The target is an HTH marR-type domain-containing protein from Actinomycetota.

Target sequence: MPVPTTAAEVDETTRLYLAVGRLSRILRRSGSPGLGQGSISALATLVYNGPMRLGDLANREGVAPPTLSRIVAALVESGYVLREADPQDGRASLVKATPEGERVISGVRSTRMHELQNRLARLTEEQRAALAAAVPALEELVAEDI

Starting antibody Fv: VH: QVQLQESGPGLVKPSETLSLTCTVSGFSVKIWHLHWVRQAPGKGLEWLGVITTAGSTNYNTPFTSRLTISVDTSKNQFSLKLSSVTAADTAVYYCARQEYMGFDHWGQGTLVTVSS VL: EIVLTQSPDFQSVTPKEKVTITCRASQSVLDNLHWYQQKPDQSPKLLIKHATTLQSGIPSRFSGSGSGTDFTLTINSLEAEDAATYYCQQGFKFISTFGQGTKLEIK

Modelled complex:
């Protein structure tokens, strides 16, 4: 991310930072199934990627292994994740999403999408077009470097 | 060792249903997301659909009305049915296992010819 | 639908040369872009996963780069056995698509 060089560029960067954070907070409130965001993130990763070893999931989520182990234990207790032995390595275990876990992630997504659609409907056609044009840039901003 | 093997009739008549089975070893079909991919002669790879570990399916748009993917956990197999076939469905059909979002293991492929 | 466009469709190359193949996605797939090698009458073989990670057992002359919409597969010192068709693939959120393929031949 380049360093801003003008007062206008600093102001726009600040406004973007705040707007993105506030919108994200609004969406999280509208589709919270009683799970923290770290748990929702780990569950979604398992739903989309399929089974993973705990270490690989921790790396993907960007958290330390003990932190992920606590998240997974809570998801197992909730019935959203199962542990399975890895048949290729008897010393390793895999974690996978259950059908209930997949339904939870689908429901969170659907609810948050509905809220976003309602808020987009407040915009003028010009504003919606400008936001749509910005989507590829936003996607690039969240791309992983590795 | 992880292995996948397609099986089924090599010849299917137009308007009938193409039916294939993928038999797997070295892993359980209930643990992994599993895919069907096909390749018409001389053409590129075409993704058909997935069955998830939760039993949900998602199909490539042109096939949504004709394609069924199912799993039989007791036999460690998953299957493809494609109804109302035409000559355009002549292809080598592959089953594949998803690791993350890519396909780390593939079957050998089986040619299915749609011909009168 | 996310469309993957590869370039070139075909390339005739000399052994020991560096080869690059590109894949462009119609919308961002983040790092969820994978590369496969397919030799005649064989099933595809995974080479690179997550844009840059070399699959186990694949020679180090293969590498991948890119993120978002623009991706590159590189073969740093082409060997005769690398003559094949190469595909990129994305599997973002249960929807998968393949590029049209790039055929490499040896001069």
């Amino acid at each position: 991310m380049p360093v801003p060089t003008t007062a206008a560029e600093v102001d726009e960067t600040t406004r973007l930072y705040l707007a993105v954070g506030r919108l994200s907070r609004i969406l999280r409130r509208s589709g919270s199934p009683g799970l923290g965001q770290g748990s929702i993130s780990a569950l979604a990763t398992l739903v989309y990627n399929g089974p993973m070893r705990l270490g690989d999931l921790a790396n993907r989520e960007g958290v330390a292994p003990p932190t992920l182990s606590r998240i997974v234990a809570a998801l197992v207790e909730s019935g959203y994740v199962l542990r399975e032995a890895d048949p290729q390595d008897g010393r390793a275990s895999l974690v996978k999403a259950t059908p209930e876990g997949e339904r939870v992630i689908s429901g969170v997504r659907s609810t948050r999408m509905h809220e976003l659609q309602n808020r987009l409907a407040r915009l003028t056609e010009e504003q919606r077009a400008a936001l749509a044009a910005a989507v590829p840039a936003l996607e690039e901003l969240v791309a992983e470097d590795i | 060792q992880v292995q996948l093997q397609e099986s089924g009739p090599g010849l299917v008549k137009p308007s009938e249903t193409l039916s294939l089975t993928c038999t797997v070893s070295g892993f359980s079909v209930k643990i992994w997301h599993l895919h069907w991919v096909r390749q018409a002669p001389g053409k590129g790879l075409e993704w058909l659909g997935v069955i998830t570990t939760a039993g949900s399916t998602n199909y490539n748009t042109p096939f949504t009305s004709r394609l069924t993917i199912s799993v039989d956990t007791s036999k460690n197999q998953f299957s493809l049915k494609l109804s109302s076939v035409t000559a355009a469905d002549t292809a080598v059909y592959y089953c594949a296992r998803q690791e993350y979002m890519g396909f780390d293991h593939w079957g050998q492929g089986t040619l299915v010819t749609v011909s009168s | 639908e996310i469309v993957l466009t590869q370039s070139p469709d075909f390339q005739s190359v000399t052994p020991k040369e560096k080869v690059t193949i590109t894949c462009r996605a119609s919308q961002s797939v983040l790092d969820n872009l994978h590369w496969y090698q397919q030799k005649p009458d064989q099933s595809p073989k995974l080479l690179i996963k997550h844009a840059t990670t070399l699959q186990s057992g694949i020679p180090s002359r293969f590498s991948g780069s890119g993120s978002g919409t623009d991706f590159t597969l590189t073969i740093n010192s082409l060997e005769a056995e690398d003559a094949a068709t190469y595909y990129c693939q994305q599997g973002f959120k249960f929807i998968s698509t393949f590029g049209q393929g790039t055929k490499l031949e040896i001069k």

All structures and binding outcomes here are computed predictions, and none comes from an experiment.

Design 1 makes the mutation VL Asp31Trp (numbering runs sequentially along each chain). In the starting Fv, our incumbent, this aspartate forms a salt bridge with target Arg60. The variant is predicted to bind more weakly. Its position on the target is uncertain, but a likely cost is the charge pair, which tryptophan cannot supply.

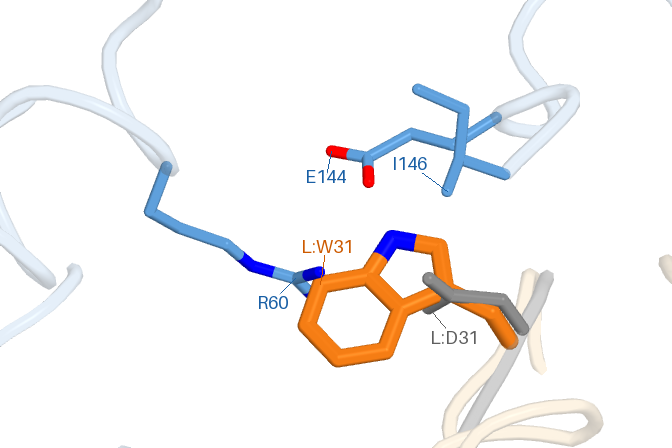
VL Asp31Trp, with the old side chain in gray, the new one in orange, and target Arg60, Glu144 and Ile146 in blue. The close-ups each come from a single predicted structure, whose polar contacts are dashed; the text goes by what most predictions agree on, which may be fewer bonds.

Design 2 combines VH Ile31Val and VH Tyr100Trp. The isoleucine rests against target Pro51 and Glu84, while the tyrosine contacts target Asn49 and Met52 and hydrogen-bonds to Asp56. The result is a predicted loss, with no dependable model of the complex. Valine may reach too short, or the tyrosine hydroxyl may be missed; the pair does not tell us which.

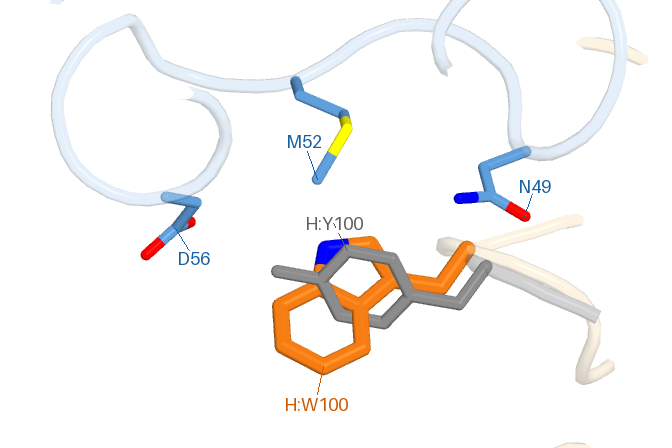
VH Tyr100Trp beside target Asn49, Met52 and Asp56.

Design 3 tries VH Thr53Phe in CDR-H2, where threonine only grazes target Pro51, Lys96 and Ala97. Predicted binding weakens. No reliable binding geometry emerges, though a plausible reading is that the space is too small for a phenyl ring.

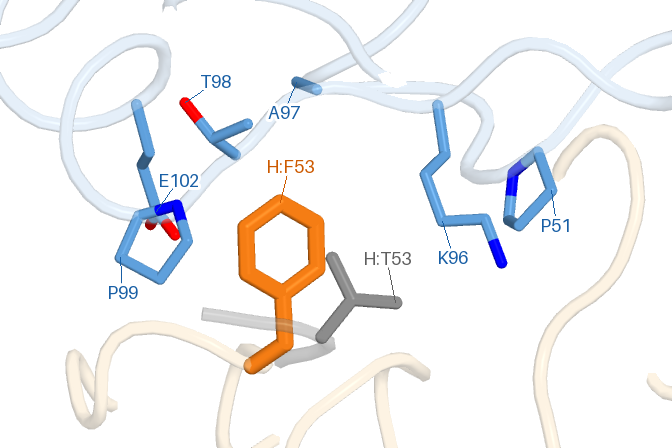
VH Thr53Phe among target residues including Pro51, Lys96 and Ala97.

Design 4 introduces VL Phe94Asn, replacing a CDR-L3 ring that lies against target Val47 and Tyr48. This Fv is predicted to bind more weakly than the incumbent. Its contacts cannot be assigned, but a small polar amide is probably a poor partner for that largely nonpolar patch of helix.

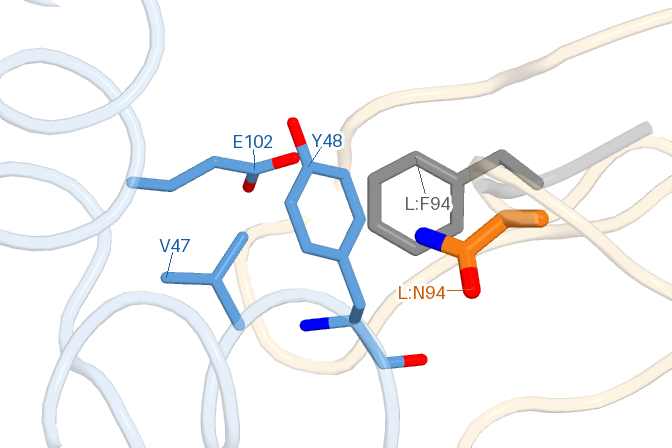
VL Phe94Asn with target Val47, Tyr48 and Glu102.

Design 5 carries VH Phe27Val, at a CDR-H1 position that just brushes target Pro87. Predicted binding is essentially unchanged, and the incumbent stays. Valine makes an equally faint contact with target Gln88, suggesting that neither side chain contributes much at this edge.

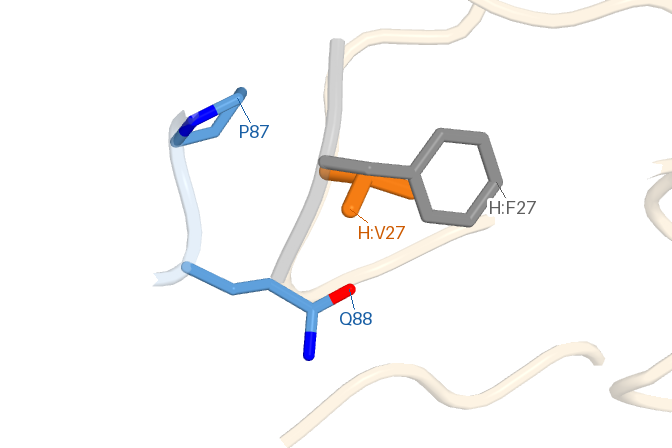
VH Phe27Val near target Pro87 and Gln88.

Design 6 returns to the salt-bridge partner of target Arg60 with VL Asp31Tyr. The mutation brings a predicted loss and leaves the bound arrangement unclear. Two different neutral aromatics have now fallen short here, which points to a need for the negative charge, a compact side chain, or both.

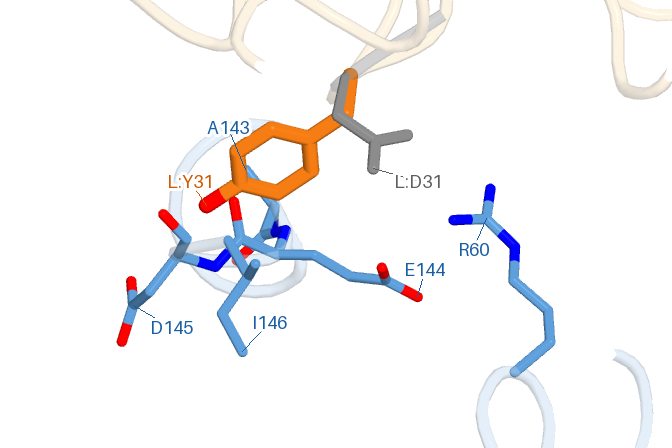
VL Asp31Tyr with target Arg60 and the stretch from Ala143 to Ile146.

Design 7 makes VH Gln98Met in CDR-H3, where glutamine hydrogen-bonds to the backbone of target Tyr48. Weaker binding is predicted. There is no trustworthy structure to inspect, but methionine has similar length and no amide, so the missing hydrogen bond is the likely cause.

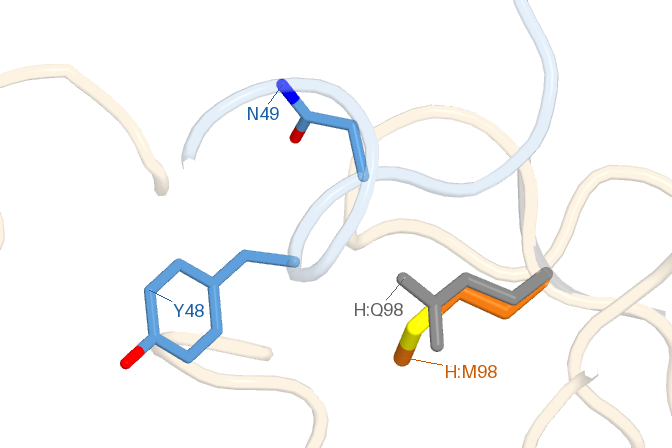
VH Gln98Met next to target Tyr48 and Asn49.

Design 8 uses VH Ile31Trp to enlarge the side chain that meets target Pro51 and Glu84. It is predicted to bind more weakly, and cannot be placed on the target with confidence. The indole may simply be too bulky for the space isoleucine occupies.

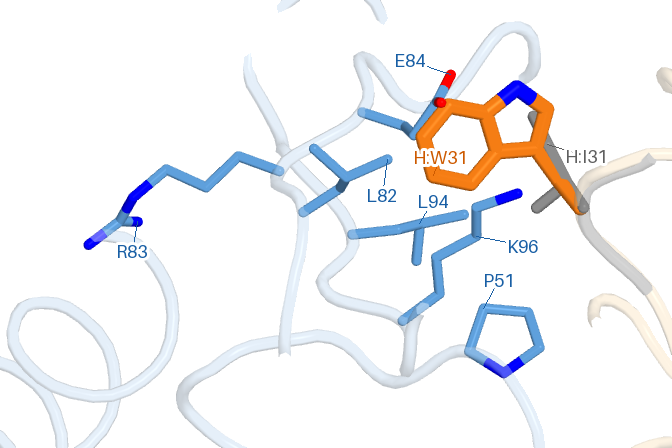
VH Ile31Trp among target residues including Pro51, Glu84, Leu94 and Lys96.

Design 9 pairs VL Leu30Trp with VL His50Met. The leucine has no persistent contact with the target, and the histidine only skims target Arg60. Together they give a predicted loss. The complex is poorly defined, and the sparse original contacts neither explain the result nor single out either mutation.

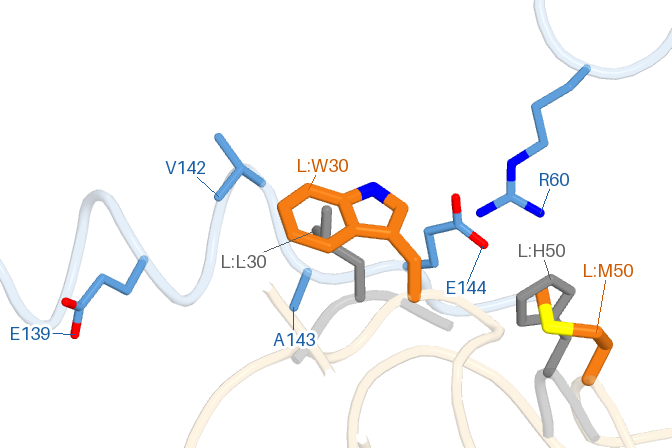
VL Leu30Trp and VL His50Met with target Arg60, Glu139, Val142, Ala143 and Glu144.

Design 10 joins VH Ile31Leu to VH Met101Gln. The isoleucine contacts target Pro51 and Glu84, and the methionine leans on target Asn49. Predicted binding stays about level, so the pair is not adopted. VH Leu31 now meets target Glu84 and Asp86, while VH Gln101 keeps the contact with target Asn49 and adds a hydrogen bond to it. Elsewhere, VH Thr53 gains contact with target Pro51 as VH Trp32 loses it, and VH Val2 leaves target Gln88. A level result could mean two neutral mutations or two that cancel.

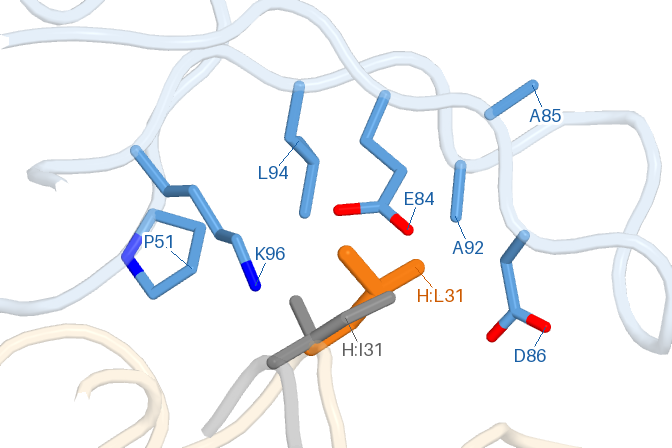
VH Ile31Leu among target residues including Pro51, Glu84 and Asp86.

Design 11 takes VH Met101Gln alone, again replacing the methionine beside target Asn49. It is predicted to bind more tightly and becomes the incumbent. Glutamine hydrogen-bonds to Asn49, and matching one amide with another probably suits this polar loop residue better than a nonpolar contact does. The VH Ser28 backbone also gains a hydrogen bond to target Asp86, VH Ile31 reaches that same aspartate, and VH Asn76 hydrogen-bonds to target Gln88. Packing is lost between VH Val2 and target Gln88, and between VH Tyr100 and target Asn49. Comparison with design 10 suggests that VH Ile31Leu offset the benefit there.

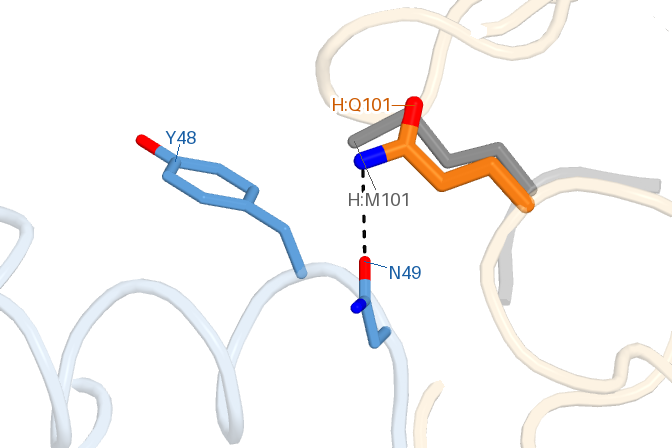
VH Met101Gln beside target Tyr48 and Asn49.

Design 12 adds VH Thr53Ser to this incumbent, at the threonine in light contact with target Pro51, Lys96 and Ala97. The outcome is a predicted gain, and the mutation is carried forward. Serine still grazes Lys96 and Ala97, so the contacts alone offer little explanation. Taken with the phenylalanine in design 3, the result suggests that a smaller side chain lets CDR-H2 settle more comfortably against the target.

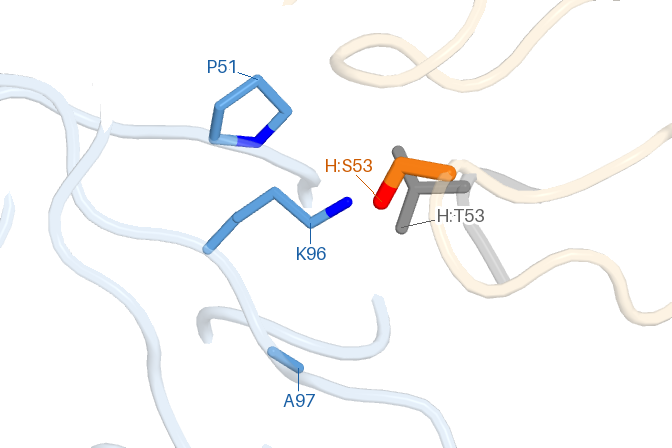
VH Thr53Ser with target Pro51, Lys96 and Ala97.

Design 13 makes two CDR-L3 mutations, VL Phe94Leu and VL Ser96Phe. The original phenylalanine touches target Val47 and Tyr48, while the serine has no lasting target contact. Tighter binding is predicted, and both mutations enter the incumbent. VL Leu94 retains the contact with target Tyr48, VL Phe96 does not consistently touch the target, and VH Tyr100 loses packing against target Asp56 while keeping its hydrogen bond. These contacts do not account for the gain. Leucine preserves the nonpolar character that asparagine lacked, and the new ring might brace the loop, but neither mutation can be credited separately.

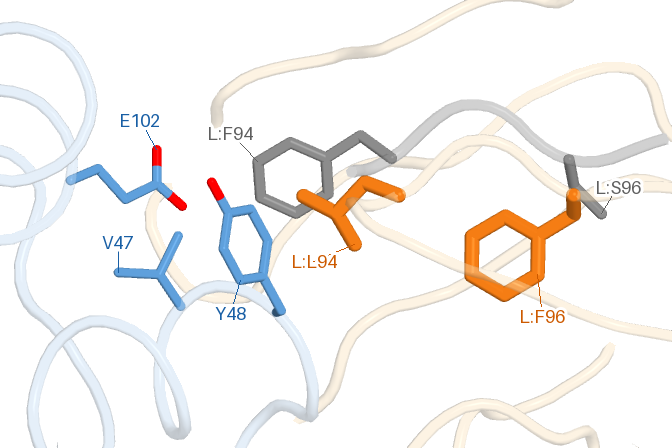
VL Phe94Leu and VL Ser96Phe with target Val47, Tyr48 and Glu102.

Design 14 introduces VH Ala54Tyr, where alanine sits against target Pro99 and Glu102. Predicted binding is about the same, and the incumbent is kept. Tyrosine hydrogen-bonds to the backbone of target Val47 and spreads over Val47, Ala97, Thr98, Pro99 and Glu102, while VL His50 gains a hydrogen bond to target Arg60. However, VH Thr52 and VH Ser56 lose their hydrogen bonds to target Glu102, as does VH Tyr100 to target Asp56. The larger residue appears to trade existing interactions for new ones of similar worth.

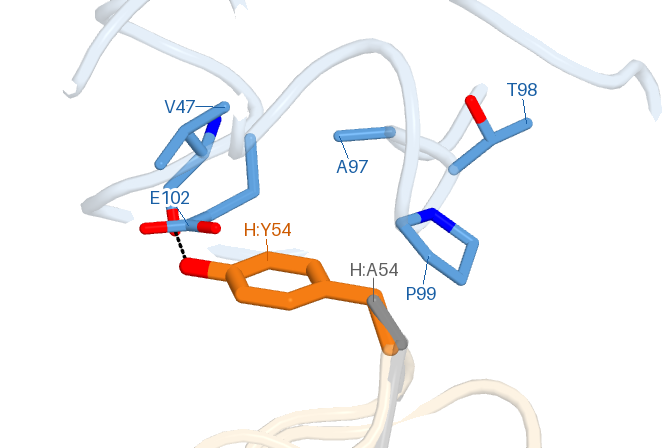
VH Ala54Tyr among target Val47, Ala97, Thr98, Pro99 and Glu102.

The best overall is design 13, which carries VH Thr53Ser, VH Met101Gln, VL Phe94Leu and VL Ser96Phe. It is predicted to bind far more tightly than the starting Fv, and its interface is modelled with confidence.

Its sequence: VH: QVQLQESGPGLVKPSETLSLTCTVSGFSVKIWHLHWVRQAPGKGLEWLGVITSAGSTNYNTPFTSRLTISVDTSKNQFSLKLSSVTAADTAVYYCARQEYQGFDHWGQGTLVTVSS VL: EIVLTQSPDFQSVTPKEKVTITCRASQSVLDNLHWYQQKPDQSPKLLIKHATTLQSGIPSRFSGSGSGTDFTLTINSLEAEDAATYYCQQGFKLIFTFGQGTKLEIK

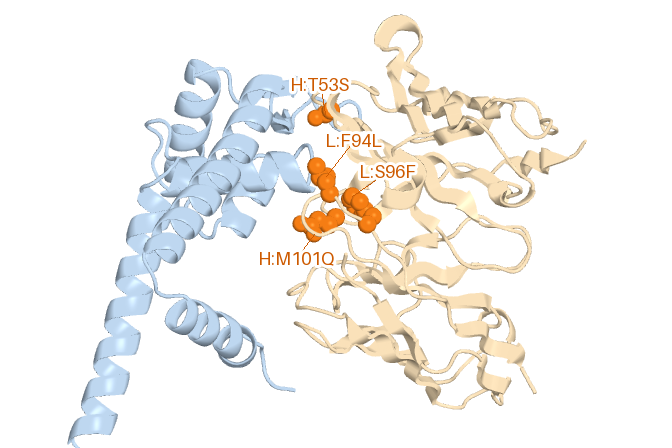
The whole final complex, with the target in pale blue, the Fv in pale orange, and side chains that differ from the start as orange spheres.

For this target, the predictions favor a binder that meets the stretch from Val47 to Met52 with well-placed polar groups. VH His33 and VH Gln98 hydrogen-bond to the backbones of target Val47 and Tyr48, respectively, while VH Gln101 and the VH Tyr100 backbone engage target Asn49. Glutamine is preferred to methionine at both VH 98 and VH 101. Nonpolar contacts surround these bonds: VH Ile31 and VH Trp32 cover target Pro51, the VH Tyr100 ring meets target Met52, and VL Leu94 joins VL Lys93 against target Tyr48.

On either side, the predictions favor keeping VL Asp31 opposite target Arg60, the VH Tyr100 hydroxyl at target Asp56, and the hydroxyls of VH Thr52 and VH Ser56 at target Glu102. A small residue suits VH 53, where the serine backbone, like that of VH Lys30, hydrogen-bonds to target Lys96. They disfavor aromatics at VH 31, VH 53 and VL 31, and a polar asparagine at VL 94. Extra bulk at VH 54 brings no predicted advantage when it comes at the expense of existing hydrogen bonds.